User: A histidine sits amid the largely hydrophobic, helical site on a DUF1804 domain-containing protein from Bacteroides. I have this target and a minibinder to mutate.

Target: MEKERQASVISSQKQGDNLKQIINILADQKLELLRMIDEAITEGDSDKVLELRKQAATLDNSVAQWGNQLKEVDKKNRITLAIYIDVMSRIFDAMKVYNADLYFKTLDFQENHLYEAAKMLG

Starting binder: MSLREIFKEFGLSDEAYEEFERKVEEREEEHGDYVAAFVLAFADVGLAVYDKFDNAGDWIEFLIEMADEAEEFIKEEEEEEEQ

The predicted pose of the binder on its target:
């Protein structure tokens, strides 16, 4: 169970890195296709322009699909910060119910800690 | 489950757990209150061990299990003071 959960999260992060590489490759391919279309138009090769535009349309669909997957991975990282803030707020609030004087005496620590977490996770 | 067992379950070393205990002792001397010491030590160690995990999900699960134990401990201390 724990190994399966760890493997799933590691696979998700590795998939995110692979997605960025694929998107970069697709972007490079798109730029090359646009150059080739411009050349074919200049040469007056209408059949090649049609073929290249068909390839470009297929590439656009691929970029959209991979871009959506990358946004899902990026969204998970922002959720991590939100969850951390919720967890720490939950514990600081529990301390406040236990002893409000200690809670207020430690406000500087709490604020600095959440600021550091936002810098690290944000 | 004990805090040491939580550290071990998530792959943290005995040295990391000993550092947590040192932080609790240091904070207890500073604040004169074990609950405050525990909470502040938990915050310090929780953020500091982020880099020890291969992924954020396992780290968040560790934090949640630690927080559950922390809340249970704080509730027990609150009840003792009211008696």
């Amino acid at each position: 169970m724990e190994k399966e959960r760890q493997a799933s999260v590691i696979s998700s992060q590795k998939q995110g890195d692979n997605l960025k590489q694929i998107i970069n490759i697709l972007a490079d391919q798109k730029l090359e296709l646009l150059r080739m279309i411009d050349e074919a138009i200049t040469e007056g090769d209408s059949d090649k322009v049609l073929e290249l535009r068909k390839q470009a349309a297929t590439l656009d669909n691929s970029v959209a699909q991979w871009g959506n997957q990358l946004k899902e991975v990026d969204k998970k990282n922002r959720i991590t910060l939100a969850i951390y803030i919720d967890v720490m707020s939950r514990i600081f609030d529990a301390m406040k119910v236990y002893n409000a004087d200690l809670y207020f005496k430690t406000l500087d620590f709490q604020e600095n800690h959440l600021y550091e977490a936002a810098k690290m996770l944000g | 489950m004990s805090l040491r067992e939580i550290f071990k379950e998530f792959g943290l070393s005995d040295e990391a757990y000993e550092e947590f205990e040192r932080k609790v002792e240091e904070r207890e001397e500073e604040h004169g209150d074990y609950v405050a010491a525990f909470v502040l030590a938990f915050a310090d160690v929780g953020l500091a061990v982020y880099d020890k995990f291969d992924n954020a999900g396992d780290w968040i699960e560790f934090l949640i299990e630690m927080a559950d134990e922390a809340e249970e401990f704080i509730k027990e201390e609150e009840e003792e003071e009211e008696q």

Model: The binder meets the site mainly through its helices 3 and 4. Every structure and binding effect here is predicted by computation, not measured. Each mutant is compared with the reference, the best design so far.

User: What does W59Y do in helix 4?

Model: It is predicted to bind better and becomes the reference. The smaller ring keeps target T80 and L121 but leaves Y84, which now hydrogen-bonds to the backbone of binder A43. Less bulk may let helix 3 settle closer.

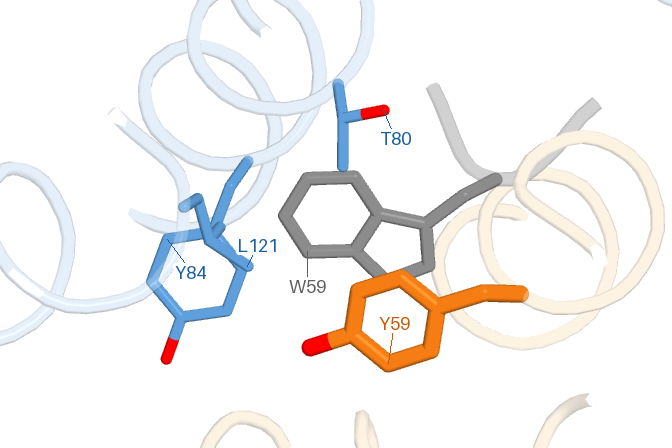
W59Y with target T80, Y84 and L121; in close-ups, old side chains are gray, new ones orange and target residues blue. Here and below, any dashes link polar atoms that lie close in one sampled model; the discussion ignores those that don't recur across predictions.

User: And R27Y, F42R and E61L?

Model: This mutant comes out far behind in the prediction, with no reliable placement. In helix 3, F42 lay against target V87, M88 and I91, a greasy patch that probably suits arginine poorly, though the other mutations may contribute.

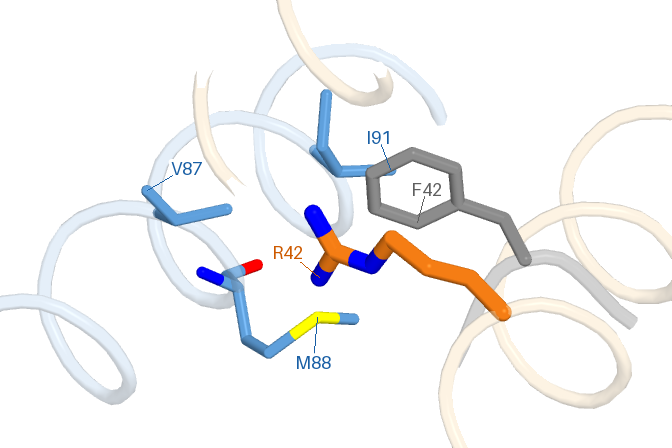
F42R, overlaid on the reference pose, with target V87, M88 and I91.

User: What about A43V, I60V and E78Q?

Model: Binding is predicted to be much weaker, and the pose is uncertain. A43 nestled against target M88, F109 and H113, where valine may crowd. Shortening I60 could also loosen its contact with target I83.

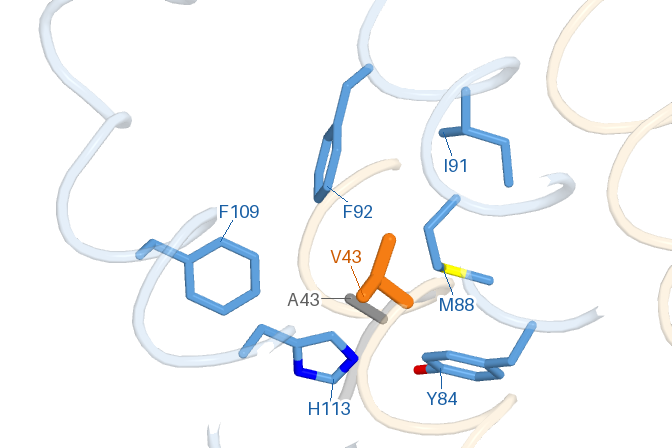
A43V with target Y84, M88, I91, F92, F109 and H113.

User: How do D33N, A36S, D68Y and E77Y fare?

Model: They underperform badly in silico, leaving no dependable pose. Loop residue D33 hydrogen-bonded to target Y98, A36 touched target L102, and D68 paired with target R90. Disturbing any of these could be responsible.

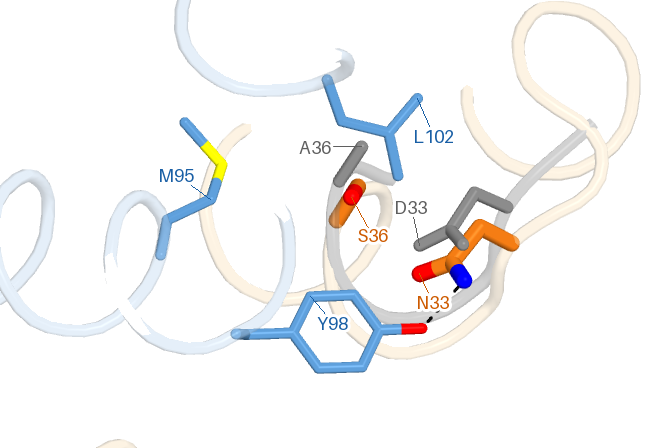
D33N and A36S with target M95, Y98 and L102.

User: What about V39Y alone?

Model: It is expected to be a far weaker binder, with no convincing placement. From helix 3, valine fitted against target I91, F92 and M95, apparently in too little space for a tyrosine ring.

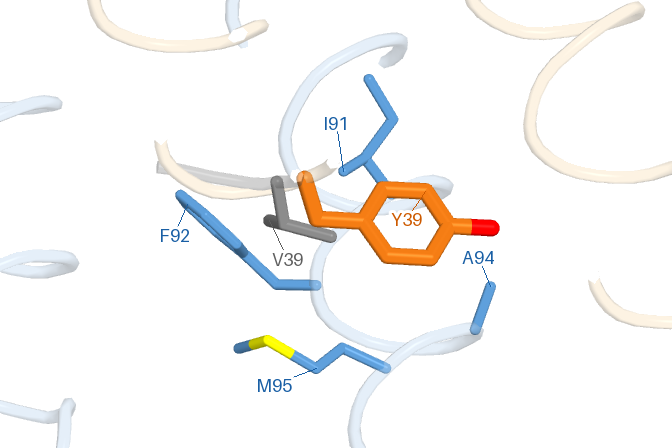
V39Y with target I91, F92, A94 and M95.

User: And G32D, A67E and A70T?

Model: The mutant comes out ahead in the prediction and becomes the reference. In helix 4, A67 touched only target V87; glutamate also reaches I91 and forms a salt bridge with R90, replacing those from binder D68 and E71. T70 rests more fully on target I91, while D32 makes no lasting contact. The credit cannot be divided.

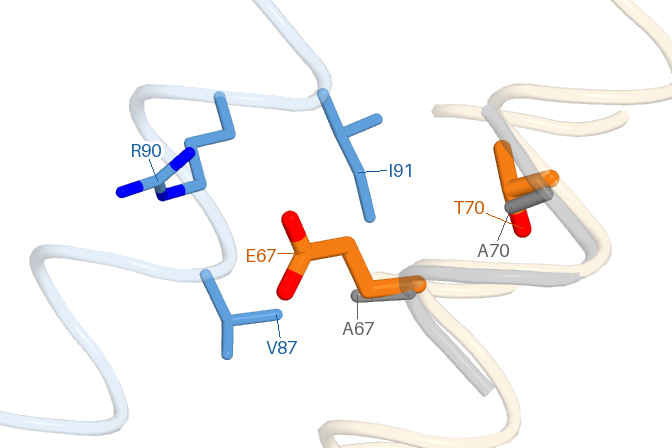
A67E and A70T with target V87, R90 and I91.

User: What happens with D33E, L40I and I64N?

Model: The mutant is predicted to bind far worse, and its position is unresolved. D33 touched target L102, L40 lay on target T106 and F109, and I64 had no stable contact. These contacts single out no cause.

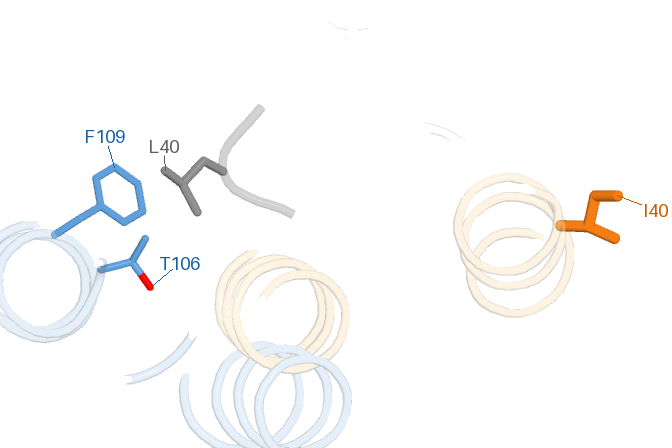
L40I, overlaid on the reference pose, with target T106 and F109.

User: And L40I with F42H and G46T, all in helix 3?

Model: This combination outperforms in silico and is carried forward, so I40 can be tolerated. It keeps target F109 but loses T106, while H42 keeps target M88 and I91 but loses V87. T46 grazes target M88 as well as Y84. Contacts hardly explain the gain; replacing glycine may steady the helix.

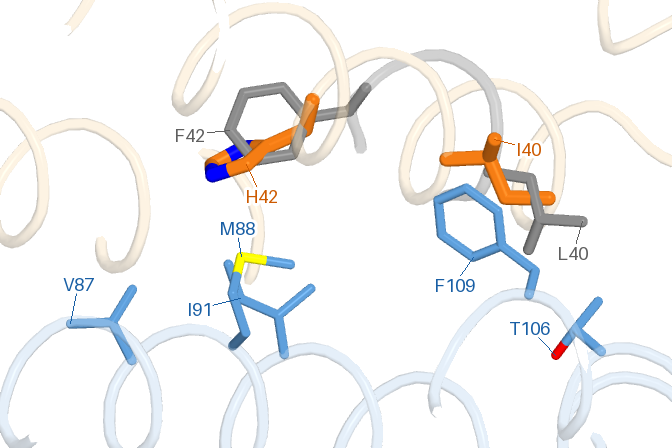
F42H and L40I with target V87, M88, I91, T106 and F109.

User: What do K8R, E28A, A36E and E69G do?

Model: The mutant is predicted to bind more tightly and becomes the reference. Early in helix 3, A36 touched only target L102; glutamate adds T106 and a salt bridge with K105. That plausibly helps, although binder E67 loses its bridge, and the other mutations, which make no lasting contact, could act indirectly.

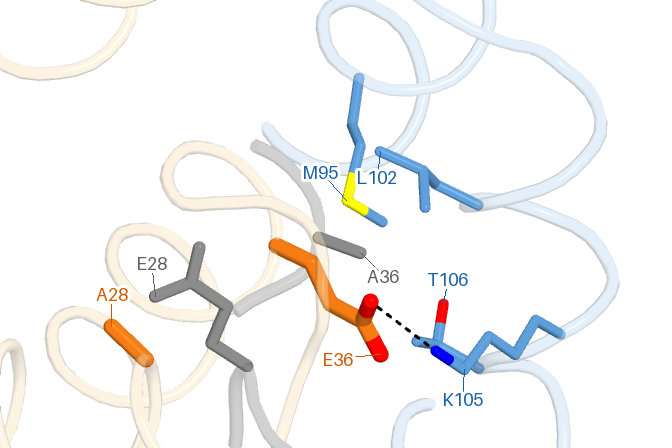
A36E and E28A with target M95, L102, K105 and T106.

User: How about L47E, E71K, E77K and E78D?

Model: Predicted binding is far worse, with no trustworthy pose. In helix 3, L47 lay among target Y84, H113, E116, A117, M120 and L121. Burying a charge there, beside E116, is the likeliest problem, since the other positions only skimmed the target.

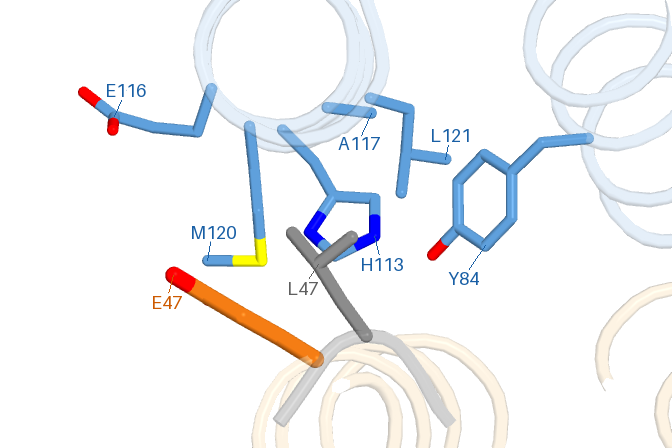
L47E, overlaid on the reference pose, with target Y84, H113, E116, A117, M120 and L121.

User: And Y50F, D51P, N55E and E67A?

Model: The mutant falls far behind in the prediction and cannot be placed reliably. Y50 covered target M120 and L121, as phenylalanine also could. Proline may distort the end of helix 3, and alanine shortens the side chain that lay along target V87, R90 and I91.

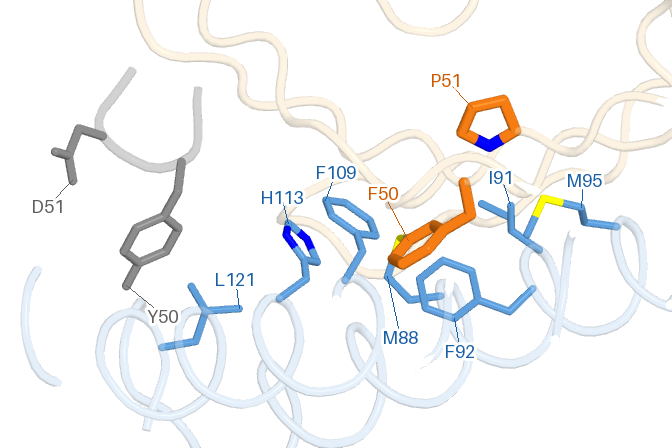
Y50F and D51P, overlaid on the reference pose, with target M88, I91, F92, M95, F109, H113 and L121.

User: What does E78G do?

Model: Predicted binding is about the same, so the reference stays. Late in helix 4, glutamate only brushed target V97 and Y98, and glycine still brushes Y98. There seems little to lose.

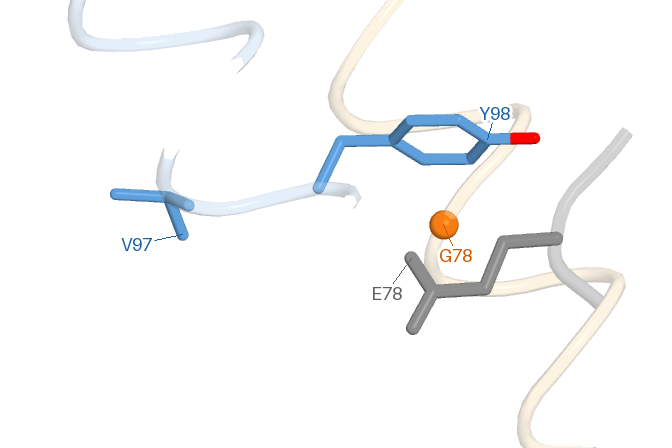
E78G with target V97 and Y98.

User: What about V39I, A43V, D44S and E71D?

Model: This is expected to be a much weaker binder. I39 loses target F92, and V43 gains target I91 but loses the backbone hydrogen bond to Y84. Binder H42 leaves target M88 and I91, suggesting that added bulk displaces helix 3. S44 and D71 remain marginal contacts.

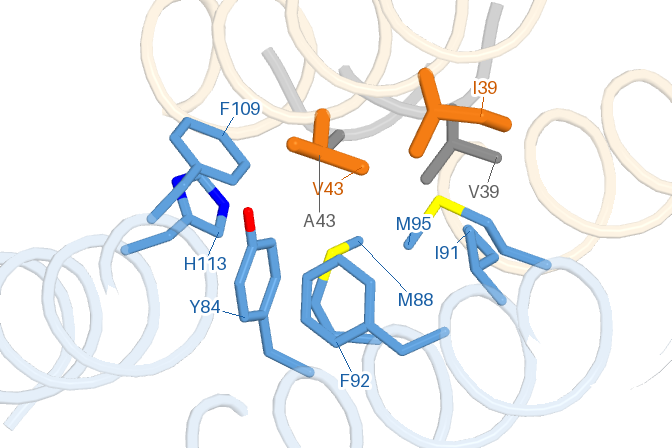
A43V and V39I with target Y84, M88, I91, F92, M95, F109 and H113.

User: And E25N, E29K and I64N?

Model: They underperform in silico. None of these positions held the target steadily, though N64 now grazes target V87, and binder Y59 loses target L121. The cause is unclear; asparagine may support helix 4 less well than isoleucine.

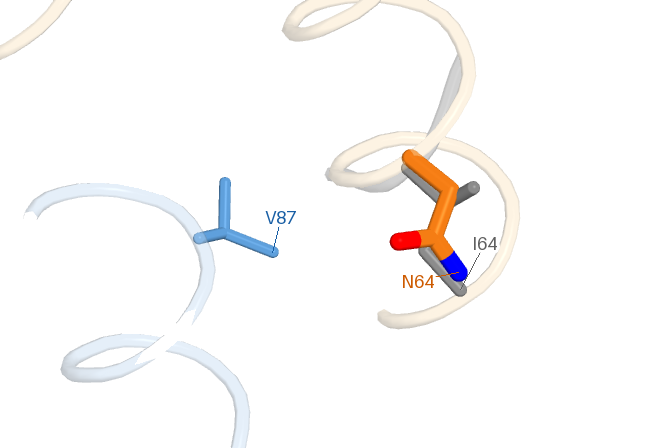
I64N with target V87.

User: How do E36Q, Y50N and E81M fare?

Model: The mutant is predicted to bind far more weakly. Neutral Q36 loses the bridge to target K105, the shorter N50 loses target M120, and M81 still touches target Y98 but without the hydrogen bond. Each loss may contribute.

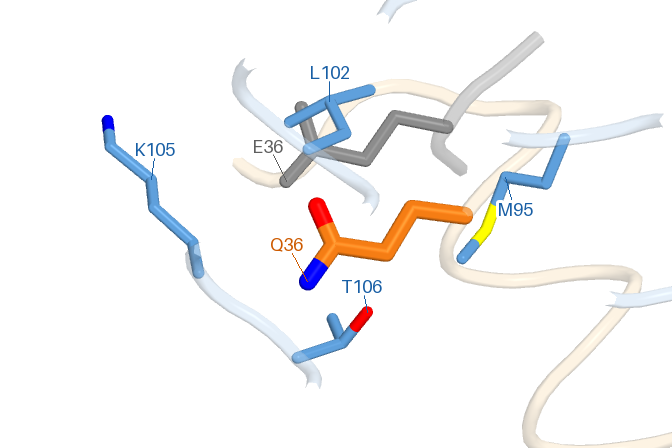
E36Q with target M95, L102, K105 and T106.

User: What about I40M, H42F, Y50F and L63M?

Model: Together they come out behind in the prediction. Both phenylalanines keep their predecessors' partners, while M40 adds target T106 and M63 adds target I83. The contacts do not explain the decline.

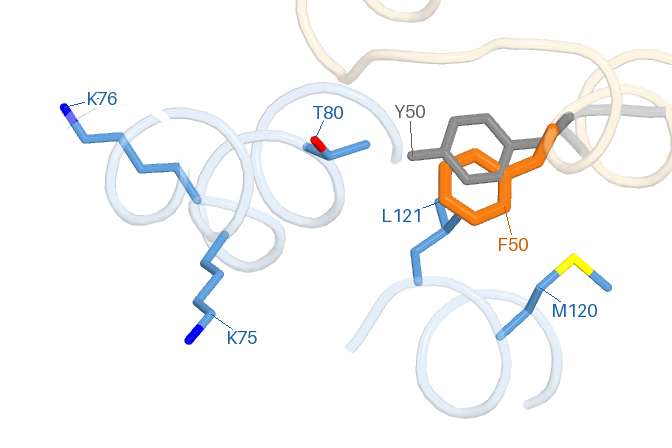
Y50F with target K75, K76, T80, M120 and L121.

User: And E36V alone?

Model: It is predicted to bind much worse, with no settled pose. Valine cannot pair with target K105. Since alanine worked here in earlier references, valine's branching may also crowd the site or strain helix 3.

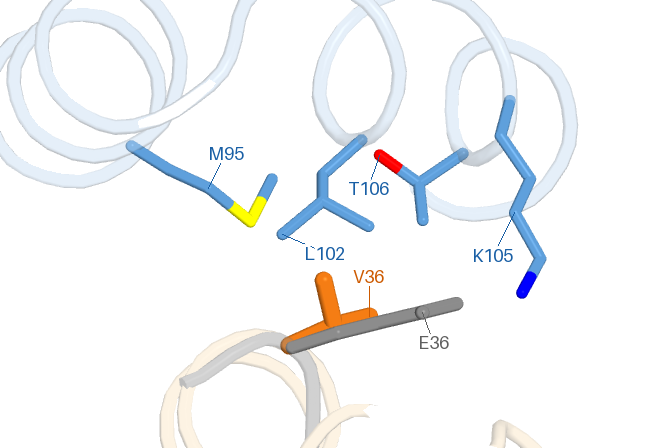
E36V, overlaid on the reference pose, with target M95, L102, K105 and T106.

User: What does E77I do in helix 4?

Model: The prediction is essentially unchanged, and the reference stays. Isoleucine rests on target Y98, which glutamate merely skimmed, but the added contact brings no evident gain.

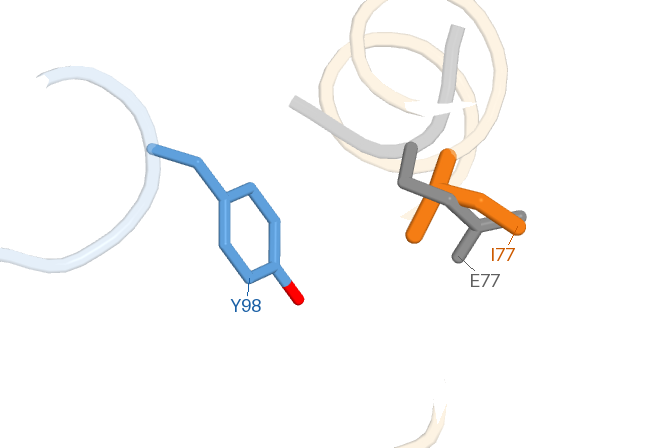
E77I with target Y98.

User: Which design is best overall?

Model: The reference carrying K8R, E28A, G32D, A36E, L40I, F42H, G46T, W59Y, A67E, E69G and A70T. It is predicted to bind far better than the start, with a confidently modelled interface.

Final binder: MSLREIFREFGLSDEAYEEFERKVEERAEEHDDYVEAFVIAHADVTLAVYDKFDNAGDYIEFLIEMEDGTEEFIKEEEEEEEQ

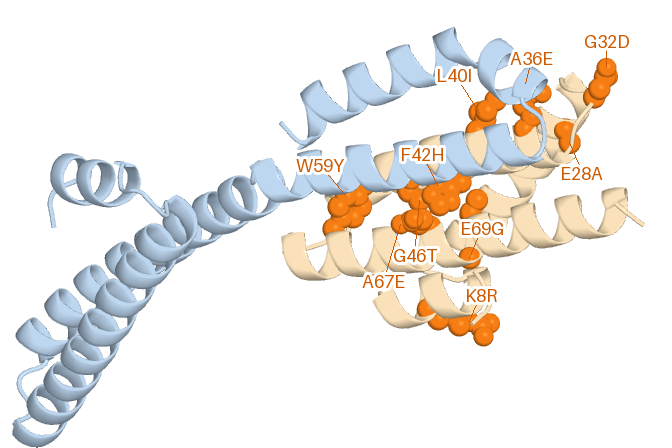
The final complex, with the target pale blue, the binder pale orange and side chains that differ from the start as orange spheres.

User: What does this target want from a binder?

Model: The predictions favor a closely fitted helix 3: compact V39 against target I91, F92 and M95, small A43 beside target F109 and H113, and hydrophobic L47 reaching target A117, M120 and L121. Binder I40 and H42 flank this core, with tyrosines at 50 and 59 on target L121. At the edges, they favor glutamates: binder 36 for target K105, 67 along R90 and 81 for Y98. Binder positions 77 and 78 appear tolerant.

They disfavor tyrosine at 39 and valine at 36, each tested alone. Less certainly, since these came with other mutations, avoid extra bulk at 43, charge at 42 or 47, and proline at 51.